# A nanobody against a Tctex-1 family protein

The nanobody covers a mostly helical surface of a Tctex-1 family protein from Hexamitidae, where acidic and basic side chains surround a small nonpolar patch. All structures and changes in binding described here come from computation, not measurement.

Target sequence: MDTIRTEITELARPSAPAKRFDRQKAHEEMKQIVERRLRGRQYDSEDCAKVSKELADEIRAKVRLISDSRFKICVSVTIIGQKGQGIRSENKCYFDADADAELRHVYQNDDIICIANLYAVYYY

Starting nanobody: QVQLQESGGGLVQAGGSLRLSCAASGSISGDYLLTWYRQAPGKQREWVATMLSGGTTYYASSVEGRFTLSRDNAKNTVYLQMNSLKPEDTAVYYCNLELSSGSYWGQGTQVTVSS

This is the structural model for those sequences.
């Protein structure tokens, strides 16, 4: 006597993004954007305030183009003048490890340090 | 598939002006970034300016205040108005259009600024 197999189907519940977040491509784009803007730049408080906002906008816009439309993308850019000080900066994200992503790029020259963080959160 | 055609380059005396055009053919829908780059002989390609699909513009420090991006959506064309030109602006200027479908480049237009 064969056992009747009962299947339980969970319909209408998305399990993952249709297009996985491409960490490598997004990091390379973030690196290129940051480095082309900051190469040779010296620290100036007003100028760096403007540039940090523009970097965040451009990084978000570029990474959005290569990502599934259901990703929320947040970008944080910090520019610090190098004066011989130390700095430690850490992120801790409580994410869906299969869908969500966090990226970081650190750029420095003799005069500045730039820390760019990107957070991609998939919403179902 | 999108094709880009740059135009408007040429020879101009220092202090003069030129307007470059980047005309797109083909279907464009959704968000984009349009970027002008330039490359002088023997140098690395240099970023000049970027326009987002929402209209926001950004400029390299070397051109800010002298160059202005604008667009005509009916013609699918972005313009780079270049004023107060200097000999160091001499380069081949390339437009790049980035869409979700890919990155597209024009063939470039020569700008030469004589002193």

Numbering runs sequentially along each chain, without an antibody scheme. Replacements are always in the nanobody, and each variant is compared with the working design, the best so far, initially the starting nanobody.

## The CDR loops along the target's helical face

What does Leu33Met/Tyr58Gly do? The pair is computed to be strongly unfavorable. CDR1's Leu33 rests against target Ala61, Lys62 and Leu65, while CDR2's Tyr58 lies against Glu54 and hydrogen-bonds to Asp57. The variant cannot be placed reliably, so its contacts are unknown, but glycine leaves nothing to replace the ring.

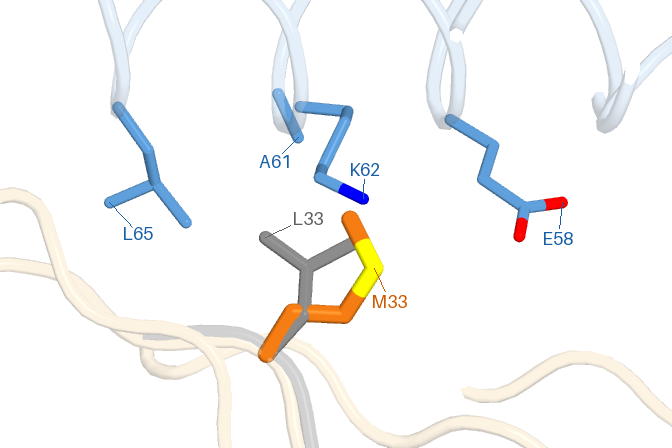
Leu33Met (old side chain gray, new orange) overlaid on the earlier pose, with target Ala61, Lys62 and Leu65 in blue. Throughout, dashed lines are the polar contacts of just the one model drawn; only those that persist from model to model count as bonds in the text.

How does Tyr32Arg/Leu52Phe fare? It is computed to be very unfavorable, with no dependable binding position. Tyr32 in CDR1 only grazes target Leu65, and Leu52 in CDR2 sits against Ala61. Phenylalanine may be too bulky there, though the new arginine could also be responsible.

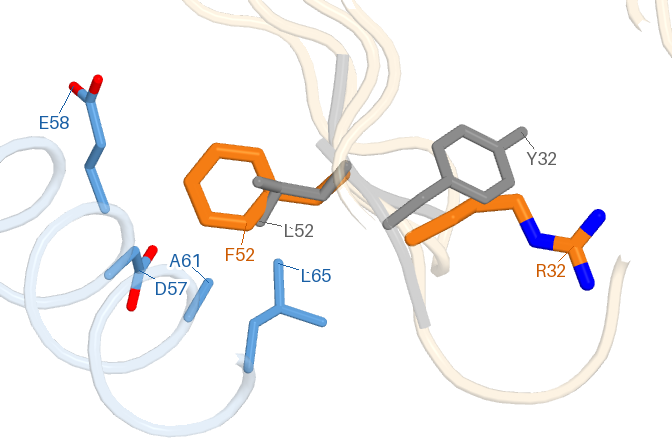
Tyr32Arg/Leu52Phe with target Asp57, Glu58, Ala61 and Leu65.

What about Asp31Tyr/Thr50Arg/Tyr58Lys/Leu99Val? Binding is predicted to suffer greatly, and the pose is uncertain. Tyrosine cannot keep CDR1 Asp31's salt bridge to target Arg64, and lysine removes the ring at 58. CDR2's Thr50 only brushes target Arg36 and Glu58, as CDR3's Leu99 does Leu65.

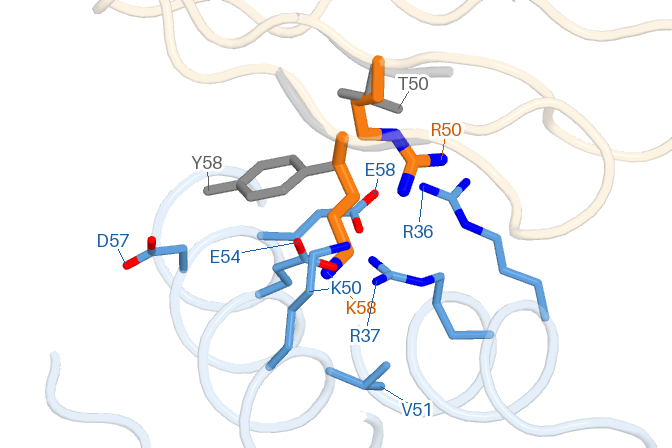
Thr50Arg and Tyr58Lys overlaid on the earlier pose, near target Arg36, Glu54, Asp57 and Glu58.

What follows from Leu33Ala/Ser100Gly? These smaller residues are computed to be highly unfavorable, and no clear pose emerges. CDR3's Ser100 hardly meets target Leu65, so the likelier cause is alanine covering less of the nonpolar patch than Leu33.

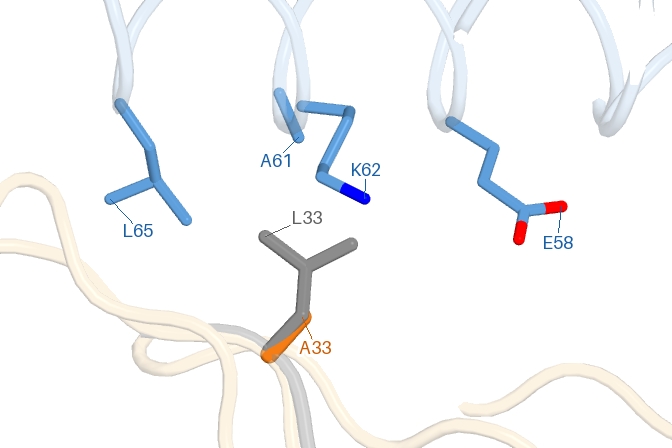
Leu33Ala overlaid on the earlier pose, with target Ala61, Lys62 and Leu65.

How does Leu52Gly/Glu98Tyr compare? The computed effect is sharply unfavorable, with the nanobody's placement unresolved. Glycine removes the side chain that meets target Ala61, and tyrosine lacks the charge with which CDR3's Glu98 pairs with Lys62. Either loss could matter.

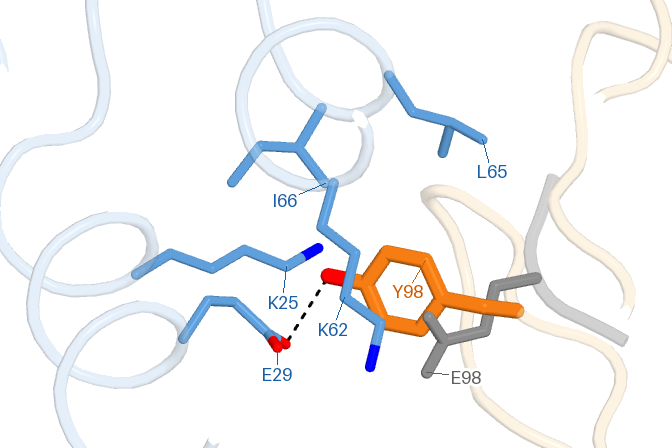
Glu98Tyr with target Glu29, Lys62 and Leu65.

## Position 58 and the acidic stretch

What happens with Tyr58Arg/Ser100Tyr? It is computed to be strongly unfavorable and yields no trustworthy pose. Arginine looks complementary to target Glu54 and Asp57, but the flat ring may matter more than charge. The added bulk at 100 is another possible cause.

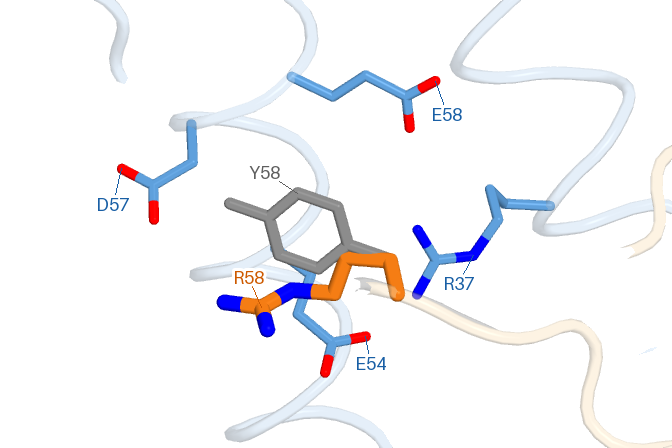
Tyr58Arg overlaid on the earlier pose, near target Glu54, Asp57 and Glu58.

And with Asp31Asn/Tyr32Asp/Tyr58Arg/Leu99Gln? Predicted binding again falls steeply, leaving the pose in doubt. Besides losing the ring at 58, the variant neutralizes the partner of target Arg64 and puts polar groups at two positions bordering Leu65.

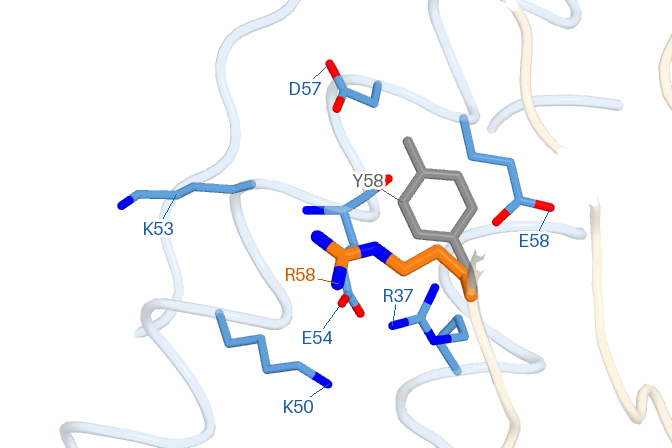
Tyr58Arg overlaid on the earlier pose, with target Lys50, Glu54, Asp57 and Glu58.

Where does Asp31Met/Tyr32Gln/Ser53Gly/Tyr58Leu lead? The set is computed to be very unfavorable, without a settled pose. Ser53 in CDR2 has no consistent target contact to lose. Methionine forfeits the salt bridge to target Arg64, and leucine may imitate a ring poorly, but these effects cannot be separated.

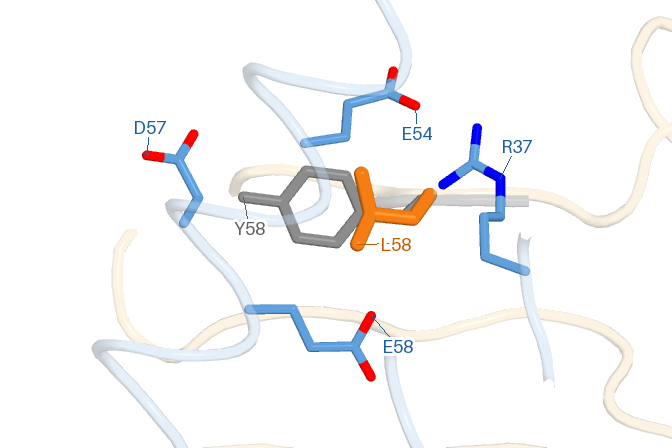
Tyr58Leu with target Arg37, Glu54, Asp57 and Glu58.

## The patch around Ala61, Lys62 and Leu65

What is the effect of Leu33Glu/Glu98Tyr? It is computed to be heavily unfavorable, and the new contacts cannot be established. Glutamate brings charge to a position that faces target Ala61 and Leu65, where burying it would probably be costly. Tyrosine also gives up the salt bridge from 98 to Lys62.

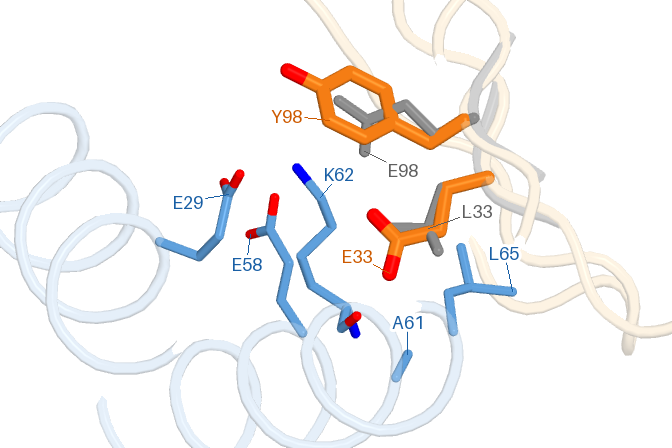
Leu33Glu/Glu98Tyr overlaid on the earlier pose, with target Glu29, Ala61, Lys62 and Leu65.

How does Leu33Pro/Leu99Met perform? Both stay nonpolar, yet the pair is computed to be strongly unfavorable, with no credible pose. Leu99 is marginal to the interface, so suspicion falls on proline, which has less reach toward the target's patch and constrains the backbone.

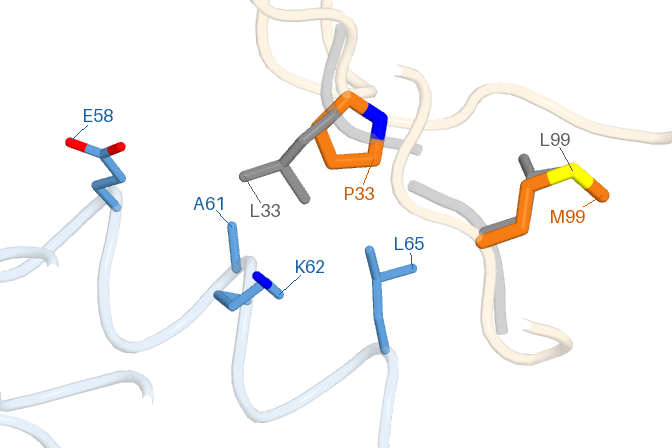
Leu33Pro/Leu99Met overlaid on the earlier pose, near target Ala61, Lys62 and Leu65.

## Side chains from CDR1 through CDR3

What comes of Tyr32Trp/Tyr58Phe? The pair is computed to be favorable and becomes the working design. Trp32 skims target Leu65 just as tyrosine did. Phe58 loses the hydrogen bond to Asp57 but lies against both Glu54 and Glu58, while nanobody Leu52 gains contact with Asp57. This suggests that the ring matters more than its hydroxyl, although Trp32 may contribute.

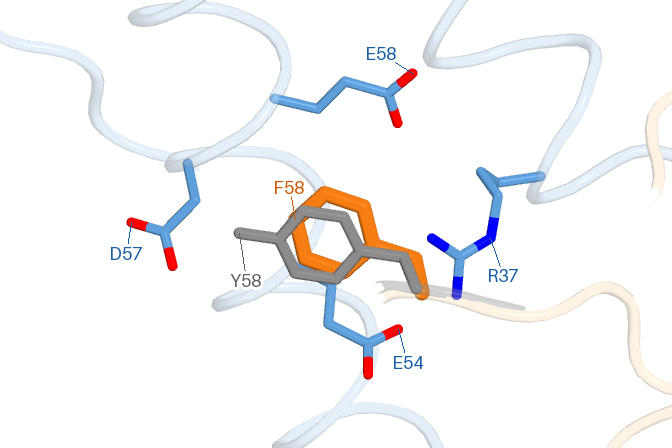
Tyr58Phe with target Glu54, Asp57 and Glu58.

What does Glu98Asp/Ser100Ala change? It is computed to be about neutral, so the working design stands. In that design, Glu98 pairs with target Lys62 but also approaches the like-charged Glu29. The shorter Asp98 keeps the salt bridge and avoids Glu29, while losing snug contact with Lys62, so the effects may cancel. Ala100, like serine, scarcely reaches Leu65.

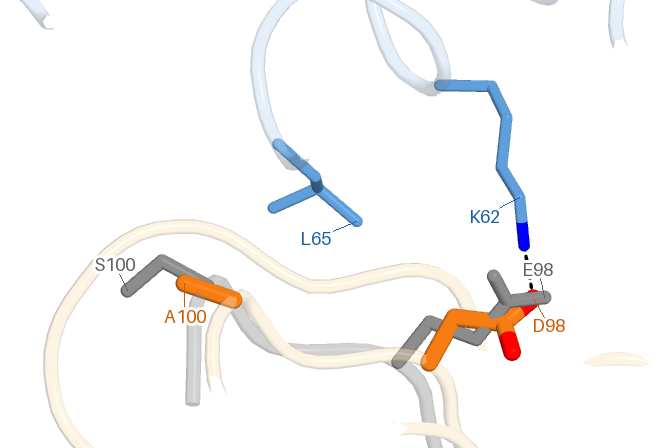
Glu98Asp/Ser100Ala with target Lys62 and Leu65.

How does Asp31Phe/Trp32Leu/Leu33Phe/Leu52Ile turn out? This hydrophobic set is computed to be highly unfavorable, and its placement is unreliable. It removes the charge facing target Arg64, shrinks position 32 and reshapes both leucines that meet Ala61. Nonpolar character alone appears insufficient.

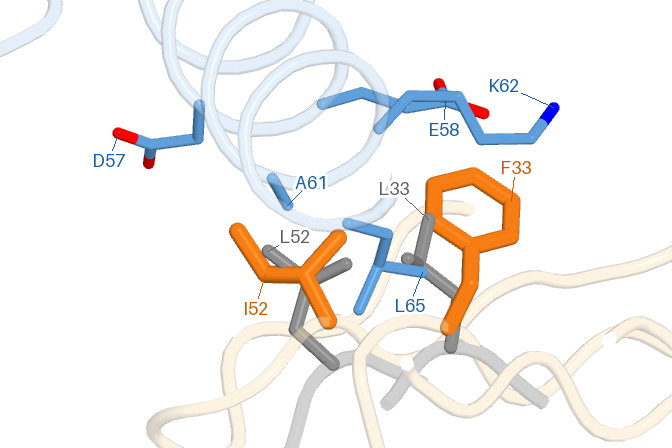
Leu33Phe and Leu52Ile overlaid on the earlier pose, with target Asp57, Ala61, Lys62 and Leu65.

What about Asp31Gln/Phe58Arg? The computed result is strongly unfavorable, with no firm pose. Glutamine cannot form a salt bridge with target Arg64, and arginine displaces the ring lying against Glu54 and Glu58. Either or both may explain the drop.

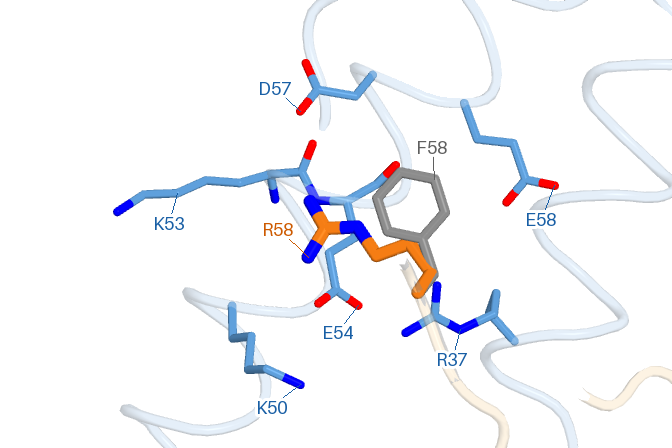
Phe58Arg overlaid on the earlier pose, near target Glu54, Asp57 and Glu58.

What does Leu52Asp/Phe58Lys/Glu98Tyr/Ser100Ile do? It too is computed to be very unfavorable, and where it would sit is unclear. An acid replaces the leucine beside target Asp57 and Ala61, inviting repulsion. The ring at 58 and the charge facing Lys62 also go, obscuring any effect of Ile100.

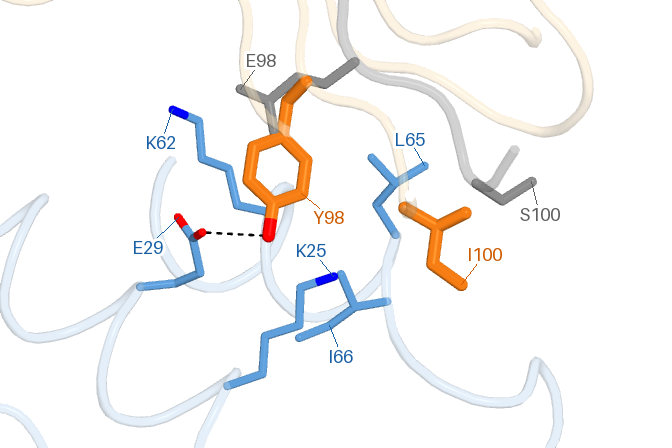
Glu98Tyr and Ser100Ile with target Glu29, Lys62 and Leu65.

How does Leu33Ile/Thr56Asp/Glu98Asp/Ser100Arg fare? The combination is computed to be favorable and becomes the working design. Ile33 retains contact with target Ala61, Lys62 and Leu65, and Asp98 keeps the Lys62 salt bridge while avoiding Glu29. Where serine only grazed Leu65, Arg100 lies against Leu65 and Ser69 and hydrogen-bonds to the backbone of Arg64 and Ser67. Nanobody Tyr37 also regains a hydrogen bond to target Arg36 seen in the starting design.

There are possible costs. Arg100 nears the like-charged Arg64, CDR2's Asp56 sits close to target Asp57, which threonine only brushed, and Leu52 loses its Asp57 contact. Arg100 is a plausible source of the gain, but no variant isolates it.

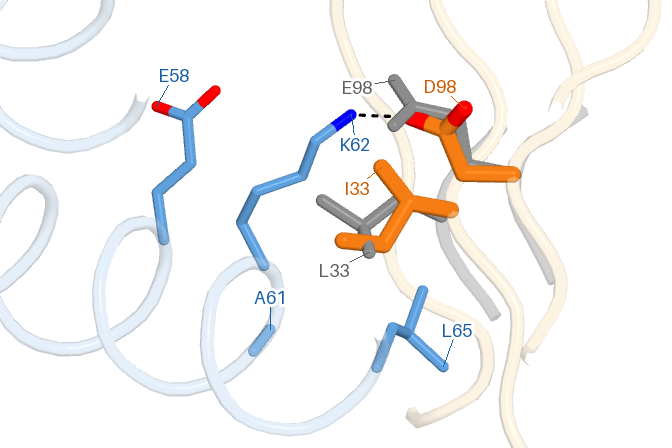
Leu33Ile and Glu98Asp with target Glu58, Ala61, Lys62 and Leu65.

## The whole interface

The best design overall carries Tyr32Trp/Leu33Ile/Thr56Asp/Tyr58Phe/Glu98Asp/Ser100Arg. It is predicted to bind far better than the starting nanobody, with a confidently modelled interface.

Final nanobody: QVQLQESGGGLVQAGGSLRLSCAASGSISGDWILTWYRQAPGKQREWVATMLSGGDTFYASSVEGRFTLSRDNAKNTVYLQMNSLKPEDTAVYYCNLDLRSGSYWGQGTQVTVSS

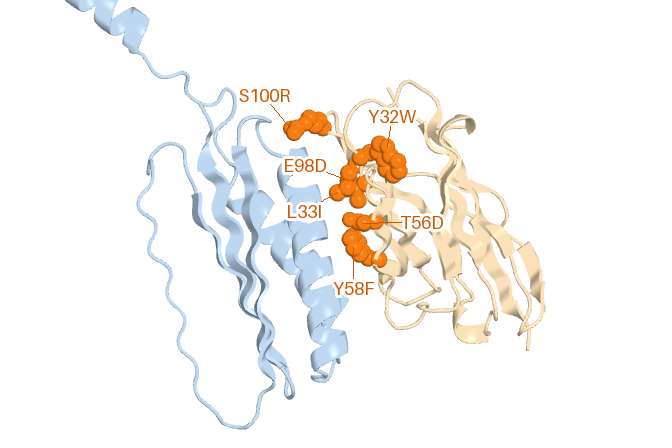
The final complex, with the target pale blue, the nanobody pale orange and side chains that differ from the start as orange spheres.

The predictions favor leucine or isoleucine at nanobody position 33 against the target's Ala61, Lys62 and Leu65, leucine at 52 beside Ala61, and an aromatic ring at 58 over Glu54 and Glu58. They favor acids at 31 and 98, paired with target Arg64 and Lys62, and accommodate arginine at 100 reaching the backbone of Arg64 and Ser67. The nanobody framework, never varied, adds Tyr37 against target Arg36, Trp47 against Arg36 and Arg37, and Glu64 paired with Lys50.

The predictions argue against removing either acid at 31 or 98, trading the ring at 58 for a positive charge, or putting small, charged or aromatic residues at 33 or 52. Since every variant combines replacements, these preferences are inferred from patterns across the variants.